The target is ribosomal RNA large subunit methyltransferase H from Gammaproteobacteria.

Target sequence: MHIRIIAVGDRQPPWVDNAFNIYTSRYPREWKFRLDIIPTIRRFKNDKSNHALESESEVILSKFSASDQTILLDEGGKQLNSKSLALKLTEWQSNGQDLCFIIGGPDGVSEKVRHQVSMIWSLSDLTLNHGMARVILAEQLYRAHSLQVGHPYHRE

Starting minibinder sequence: MSEYEKEFEELKEEFPEYYEAVIKKHPDKSKEEIKKLYMKFMEKYRGIFEDLKKYLPEGMVKEAIFSALENLN

Backbone model:
Amino acid sequence: MHIRIIAVGDRQPPWVDNAFNIYTSRYPREWKFRLDIIPTIRRFKNDKSNHALESESEVILSKFSASDQTILLDEGGKQLNSKSLALKLTEWQSNGQDLCFIIGGPDGVSEKVRHQVSMIWSLSDLTLNHGMARVILAEQLYRAHSLQVGHPYHRE
Amino acid sequence: MSEYEKEFEELKEEFPEYYEAVIKKHPDKSKEEIKKLYMKFMEKYRGIFEDLKKYLPEGMVKEAIFSALENLN
């Protein structure tokens, strides 16, 4: 099972990458983990098109295939506790699916992306900035793995 | 005063420039509302910042906390 995170947002404070790497460097090698960064397209106040959102979303769509289990992070999605996420992860592994987690841009993702993803997950009841969302996702995936394998981290 | 309130007051005193940046980003919120936001956020995510403290310089961890608050809605 391969796991990828597709994240819109190339301009993050340095602490984001450092924090993200704390968790992703501890992922099992079998995940062959990869982070795909999509540059944020500039928005102008007087721009009447959704060009930036659509352009970001088309790049997102180009990064995964129909056979991938795709999970969009969005406030309107289903919330999962760590045990439920670990069960989902086990289920996806047993199905032989590659996983792709998606963090959209400032305006989210296009309806085309929303219609093509397998699941929509709400990471928090708080509205999170993109850098923090990326770090929390990385931690939650590590915590779910720790639950699967009985590593003491999950008990913290 | 809760542990989180004490921590927040200490951070404000040590890093007034970061605190002012957070205030500036939330013109629709009072200082008390921002303190409550900090407490709610840290109740959920303290574990992440404790992990960061193990590997990153203290100044960077403080920057991360304030950066998260600055953009939190």
């Amino acid at each position: 099972m391969h796991i990828r995170i597709i994240a819109v947002g190339d301009r993050q404070p340095p602490w984001v990458d450092n924090a993200f790497n704390i968790y992703t460097s501890r992922y099992p090698r079998e995940w062959k983990f990869r982070l795909d960064i999509i540059p944020t397209i500039r928005r102008f106040k007087n721009d009447k098109s959704n060009h930036a959102l659509e352009s970001e979303s088309e790049v997102i769509l180009s990064k995964f295939s129909a056979s991938d289990q795709t999970i969009l992070l969005d406030e309107g999605g289903k919330q999962l506790n760590s045990k439920s996420l670990a069960l989902k992860l086990t289920e996806w592994q047993s199905n032989g699916q590659d996983l792709c987690f998606i963090i959209g841009g400032p305006d989210g993702v296009s309806e085309k992306v929303r219609h093509q993803v397998s699941m929509i997950w709400s990471l928090s009841d708080l509205t999170l900035n993109h850098g923090m969302a990326r770090v929390i996702l990385a931690e939650q995936l590590y915590r779910a793995h720790s639950l699967q394998v009985g590593h003491p981290y999950h008990r913290e | 005063m809760s542990e989180y309130e004490k921590e927040f007051e200490e951070l404000k005193e040590e890093f007034p420039e970061y605190y002012e940046a957070v205030i500036k980003k939330h013109p629709d919120k009072s200082k008390e509302e921002i303190k409550k936001l900090y407490m709610k956020f840290m109740e959920k995510y303290r574990g992440i910042f404790e992990d960061l403290k193990k590997y990153l310089p203290e100044g960077m961890v403080k920057e991360a906390i304030f950066s998260a608050l600055e953009n939190l809605n």

All structures here are modelled, and every effect on binding is a computed judgement of the predicted interface, not a measurement.

## Variant 1

What happens when the starting binder, our first parent, takes Lys44 to Val, Gly47 to Pro and Met60 to Glu?

Result: Computed binding goes down. Val44 gives up lysine's salt bridge to the target's Asp125 and its packing against Leu126. Pro47 makes no lasting contact and may strain the binder's third helix. Glu60 stays against the target's Trp15 and adds a hydrogen bond to Asn18, apparently too little to compensate.

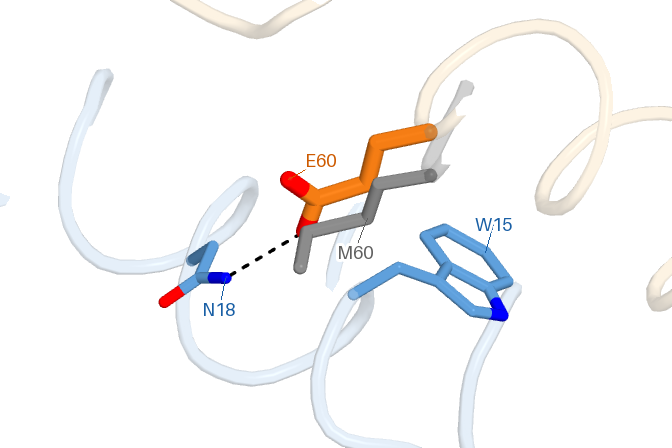
Met60 to Glu beside the target's Trp15 and Asn18, with the old side chain gray, the new one orange and target residues blue. The close-ups each come from a single predicted structure, whose polar contacts are dashed; a bond that most other predictions lack is treated as absent in the text.

## Variant 2

How does the binder fare with Lys44 to Arg and Ala64 to Pro?

Result: The pair is predicted to impair binding. Arg44 keeps the charge but trades the target's Asp125 and Leu126 for hydrogen bonds to Gln140 and the Leu80 backbone. Pro64 still meets the target's Trp15, though proline suits the middle of a helix poorly. Either could be responsible.

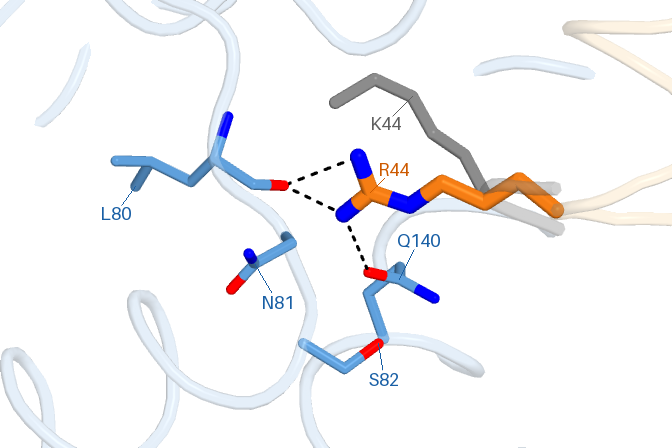
Lys44 to Arg, with the old binder overlaid on the new pose, near the target's Leu80, Asn81, Ser82 and Gln140.

## Variant 3

What about Lys44 to His together with Tyr45 to Met?

Result: Computed binding is about unchanged, and the parent stays. His44 hydrogen-bonds to the target's Asp125 and still leans on Leu126. Met45 lacks tyrosine's hydrogen bond to the target's Ser124, but covers Ile136 and reaches Met132. This suggests that neither the salt bridge nor the hydroxyl is indispensable when similar contacts replace them.

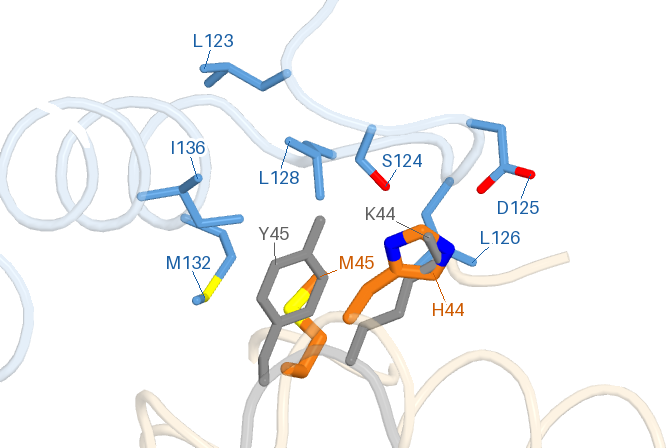
Lys44 to His and Tyr45 to Met beside the target's Ser124, Asp125, Leu126, Met132 and Ile136.

## Variant 4

Where do Asp51 to Tyr and Ser67 to Ala take the design?

Result: It ranks far lower. Asp51 hydrogen-bonds to the target's Tyr23 and Tyr153, despite the like charge of nearby Glu156. Tyr51 instead packs against both tyrosines and Ile22, and hydrogen-bonds to Arg26. Ala67 loses serine's hydrogen bonds with the target's Trp15 and Asn129. The original polar pairings may matter more than the added packing.

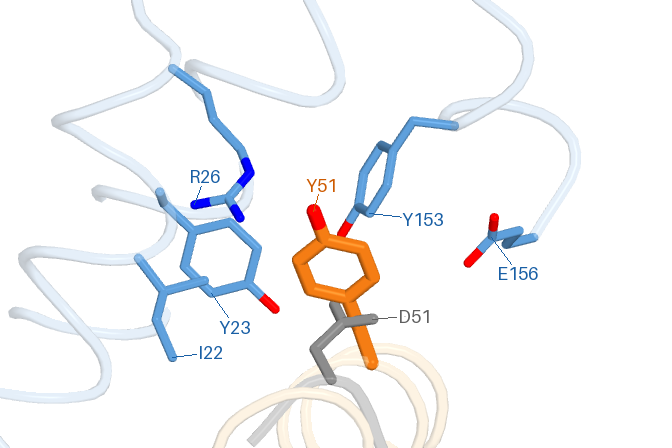
Asp51 to Tyr among the target's Ile22, Tyr23, Arg26, Tyr153 and Glu156.

## Variant 5

What follows from Ile48 to Thr and Leu52 to Val, both in the third helix?

Result: Computed binding falls sharply, and the binder has no reliable placement. In the parent, Ile48 rests on the target's Met132, Ile136 and Glu139, and Leu52 on Ala19. Both replacements are smaller and threonine is more polar, which probably leaves this largely hydrophobic surface underfilled.

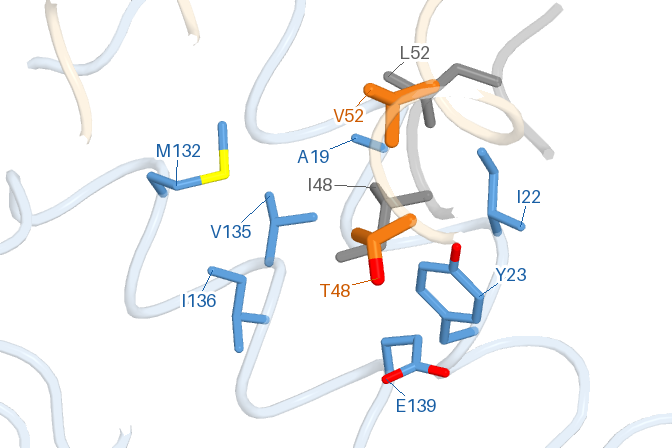
Ile48 to Thr and Leu52 to Val with the target's Ala19, Met132, Ile136 and Glu139.

## Variant 6

How do Ser30 to Asp and Tyr45 to Asn compare with the parent?

Result: They are predicted to impair binding severely. Binder loop position 30 makes no lasting target contact in either form. Asn45 loses the hydrogen bond to the target's Ser124 and only grazes Ile136. Since methionine was tolerated without that bond, the likelier problem is lost hydrophobic bulk.

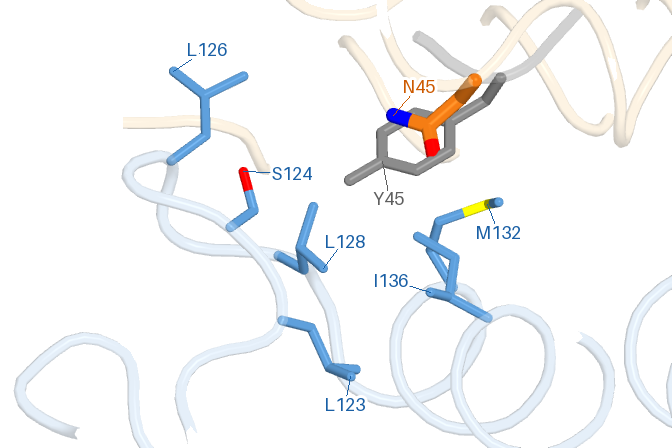
Tyr45 to Asn near the target's Ser124, Leu126, Leu128 and Ile136.

## Variant 7

What do Phe41 to Leu, Asn71 to Asp and Leu72 to Met do together?

Result: They are predicted to improve binding, and this variant becomes the parent. Leu41 only brushes the target's Leu126, where phenylalanine packed against Leu126 and Met132. Met72, in the binder's tail, now settles on Leu126, while Tyr45 gains the target's Leu126 and Leu128. Asp71 keeps the contact with the target's Asn129. Repacking around this target loop may explain the gain, but no single substitution can be credited.

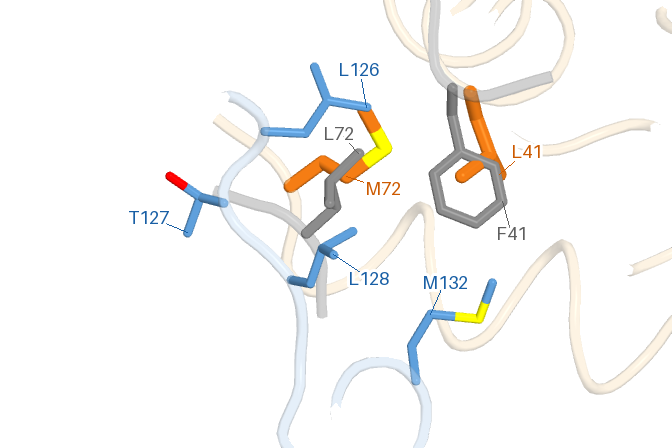
Phe41 to Leu and Leu72 to Met around the target's Leu126, Thr127, Leu128 and Met132.

## Variant 8

And if the fourth helix takes Ile65 to Leu and Asp71 to Ala?

Result: Computed binding goes up, and both substitutions pass into the new parent. Position 65 has no lasting target contact before or after, and Ala71 sits against the target's Asn129 as aspartate did. The contacts do not explain the gain, though both new residues generally favor helices.

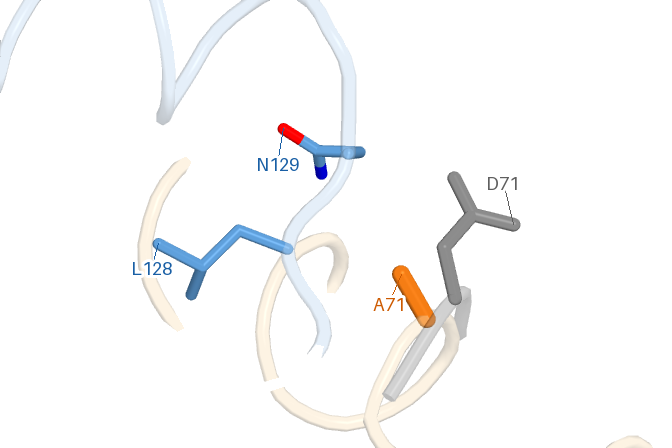
Asp71 to Ala beside the target's Leu128 and Asn129.

## Variant 9

What is the effect of Lys40 to Arg, Leu56 to Val and Met72 to Phe?

Result: The variant ranks far below the parent, with no dependable binding arrangement. Lys40 hardly meets the target, but loop residue Leu56 lies across the target's Asn18, Ala19 and Ile22, and Met72 rests on Leu126. Valine may be too short for the first patch, or phenylalanine too rigid for the second.

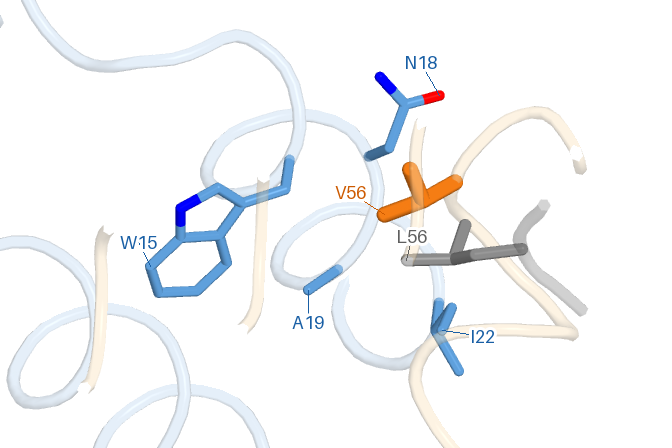
Leu56 to Val, overlaid on the parent's pose, with the target's Trp15, Asn18, Ala19 and Ile22.

## Variant 10

What comes of combining Tyr45 to Asn, Leu56 to Ala and Ala71 to Phe?

Result: Computed binding drops steeply, and the binder's position becomes uncertain. The parent's Tyr45 covers the target's Leu126, Leu128 and Ile136, so shrinking it along with Leu56 plausibly weakens separate hydrophobic anchors at once. Phe71 may also crowd the target's Asn129.

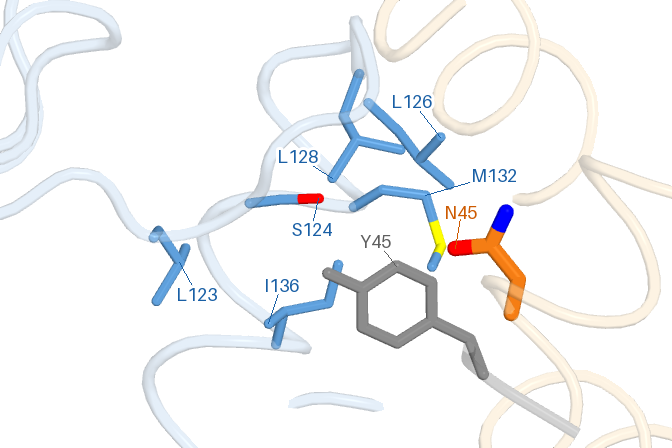
Tyr45 to Asn, overlaid on the parent's pose, near the target's Ser124, Leu126, Leu128 and Ile136.

## Variant 11

How does the interface respond to Ile48 to Asn and Met72 to Arg?

Result: This variant ranks much lower, and the binder shifts. Asn48 leaves the target's Ile136, keeping Glu139 and making a backbone hydrogen bond with Tyr23. Arg72 moves from the target's Leu126 to Thr127 and Leu128, and the binder's Lys44 loses its salt bridge. Polar groups seem to be poor replacements for this hydrophobic packing.

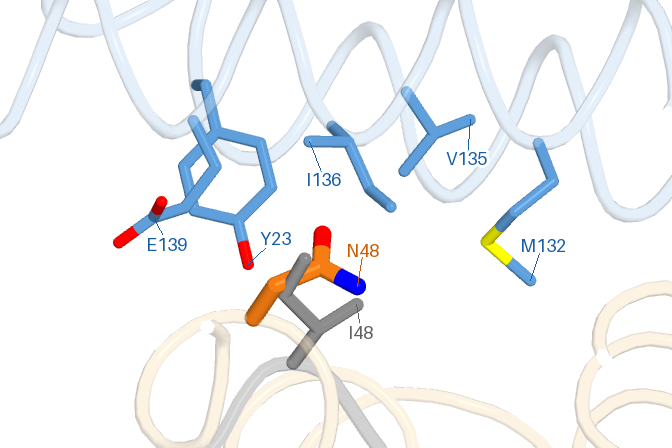
Ile48 to Asn among the target's Tyr23, Met132, Val135, Ile136 and Glu139.

## Variant 12

What should we expect from Leu56 to Glu, Ala68 to Ser and Asn73 to Arg?

Result: A large loss in computed binding, with no trustworthy placement. The parent's Ala68 only skims the target's Asn129 and Met132, and Asn73 only skims Thr127. Suspicion therefore falls on Glu56, which brings a charge to where leucine covered the target's Ala19 and Ile22, though it is not tested alone.

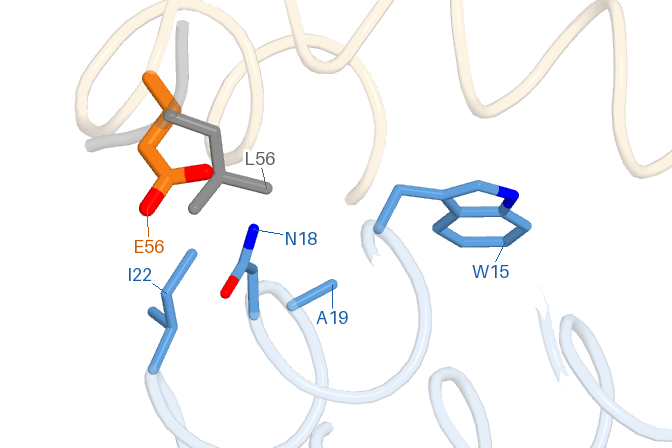
Leu56 to Glu with the target's Trp15, Asn18, Ala19 and Ile22.

## Variant 13

Now take Leu41 to Ile, Tyr45 to Leu and Ser67 to Phe: which way does it go?

Result: Computed binding goes far down, and no convincing complex emerges. Leu41 is marginal to the parent's interface. Leu45 is hydrophobic but may lack the reach of tyrosine or methionine. Phe67 replaces a small side chain that hydrogen-bonds to the target's Asn129 with a ring that may not fit.

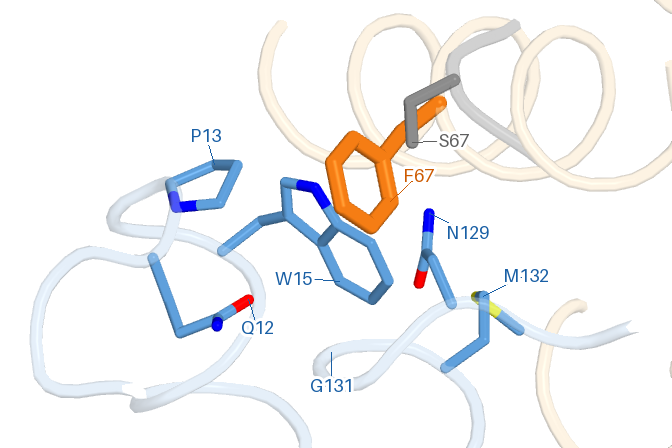
Ser67 to Phe near the target's Pro13, Trp15, Asn129 and Met132.

## Variant 14

What happens with Tyr45 to Asn and Leu56 to Ala, this time alongside Ala68 to Phe?

Result: The combination is predicted to impair binding greatly. Asn45 keeps the target's Ile136 but loses Ser124, Leu126 and Leu128, and Ala56 has no lasting contact. Phe68 gains packing against the target's Trp15 and Met132, which apparently cannot offset those losses.

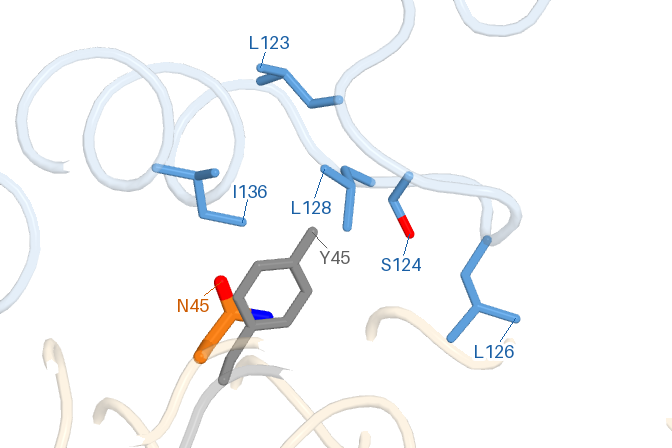
Tyr45 to Asn beside the target's Ser124, Leu126, Leu128 and Ile136.

## Variant 15

Where does the binder rank with Ala64 to Tyr and Asn73 to Gln?

Result: It ranks far lower and cannot be placed with confidence. The substitution at 73 is conservative and peripheral. Ala64, however, lies directly against the target's Trp15, where there is probably little room for a tyrosine ring.

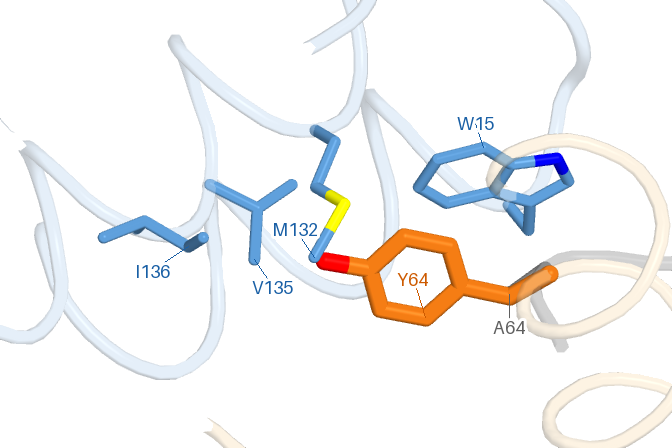
Ala64 to Tyr with the target's Trp15, Met132, Val135 and Ile136.

## Variant 16

What do the neighboring substitutions Glu63 to Tyr and Ala64 to Glu bring?

Result: Computed binding declines heavily, and the binder moves. Tyr63 loses glutamate's faint touch on the target's Trp15, while Glu64 packs against that tryptophan and hydrogen-bonds to it. The binder's His26 now meets the target's Leu126 and Thr127, but Lys44 and Tyr45 lose their bonds to Asp125 and Ser124. One new hydrogen bond seems poor compensation for the displacement.

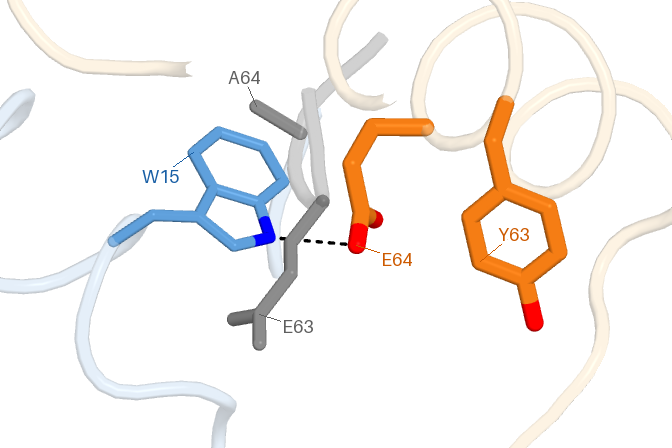
Glu63 to Tyr and Ala64 to Glu beside the target's Trp15.

## Variant 17

How much do Ile48 to Val and Ala64 to Gly matter, when each removes a single carbon?

Result: The variant ranks far lower, with no reliable docking. Val48 has less reach toward the target's Ile136 and Glu139. Gly64 removes the methyl group against the target's Trp15 and may loosen the helix. A close fit seems to matter at one or both sites.

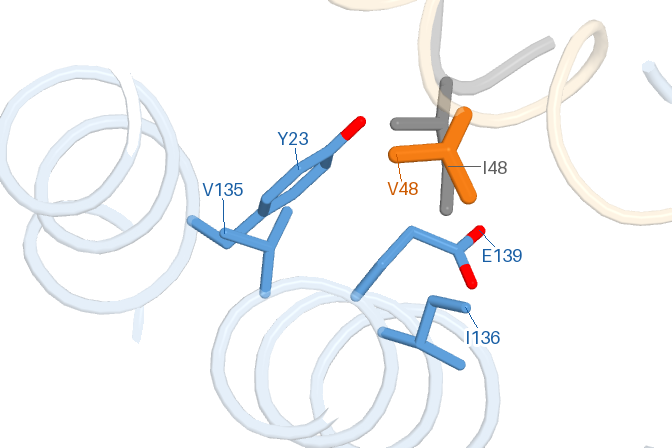
Ile48 to Val with the target's Tyr23, Val135, Ile136 and Glu139.

## What this target wants

The best design is variant 8, which carries Phe41 to Leu, Ile65 to Leu, Asn71 to Ala and Leu72 to Met. It ranks far higher than the start, and its interface is confidently predicted.

Final sequence: MSEYEKEFEELKEEFPEYYEAVIKKHPDKSKEEIKKLYMKLMEKYRGIFEDLKKYLPEGMVKEALFSALEAMN

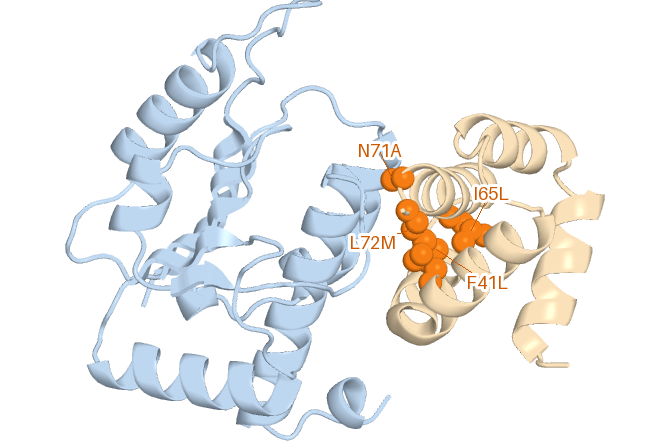
The final complex, with the target pale blue, the binder pale orange and side chains that differ from the start as orange spheres.

Because substitutions came in groups, the preferences of individual positions are inferences. The predictions favor a hydrophobic core: tyrosine at binder position 45 over the target's Leu126, Leu128 and Ile136 (methionine was tolerated earlier), Ile48 against Ile136, Phe49 against Met132, and Met72 against Leu126. The binder's Leu52, Tyr55 and Leu56 cover the target's Asn18, Ala19 and Ile22, while Met60 and a snug Ala64 meet Trp15.

Around that core, the predictions favor lysine or histidine at binder position 44 facing the target's Asp125, Asp51 hydrogen-bonded to Tyr23, and small residues at 67 and 71 beside Asn129. They argue against shortening 45, 48 or 56 or making them polar, against replacing Ala64, and against bulky rings at 67 or 71. Proline within a helix also looks unpromising, and new contacts are unlikely to help if the existing anchors are lost.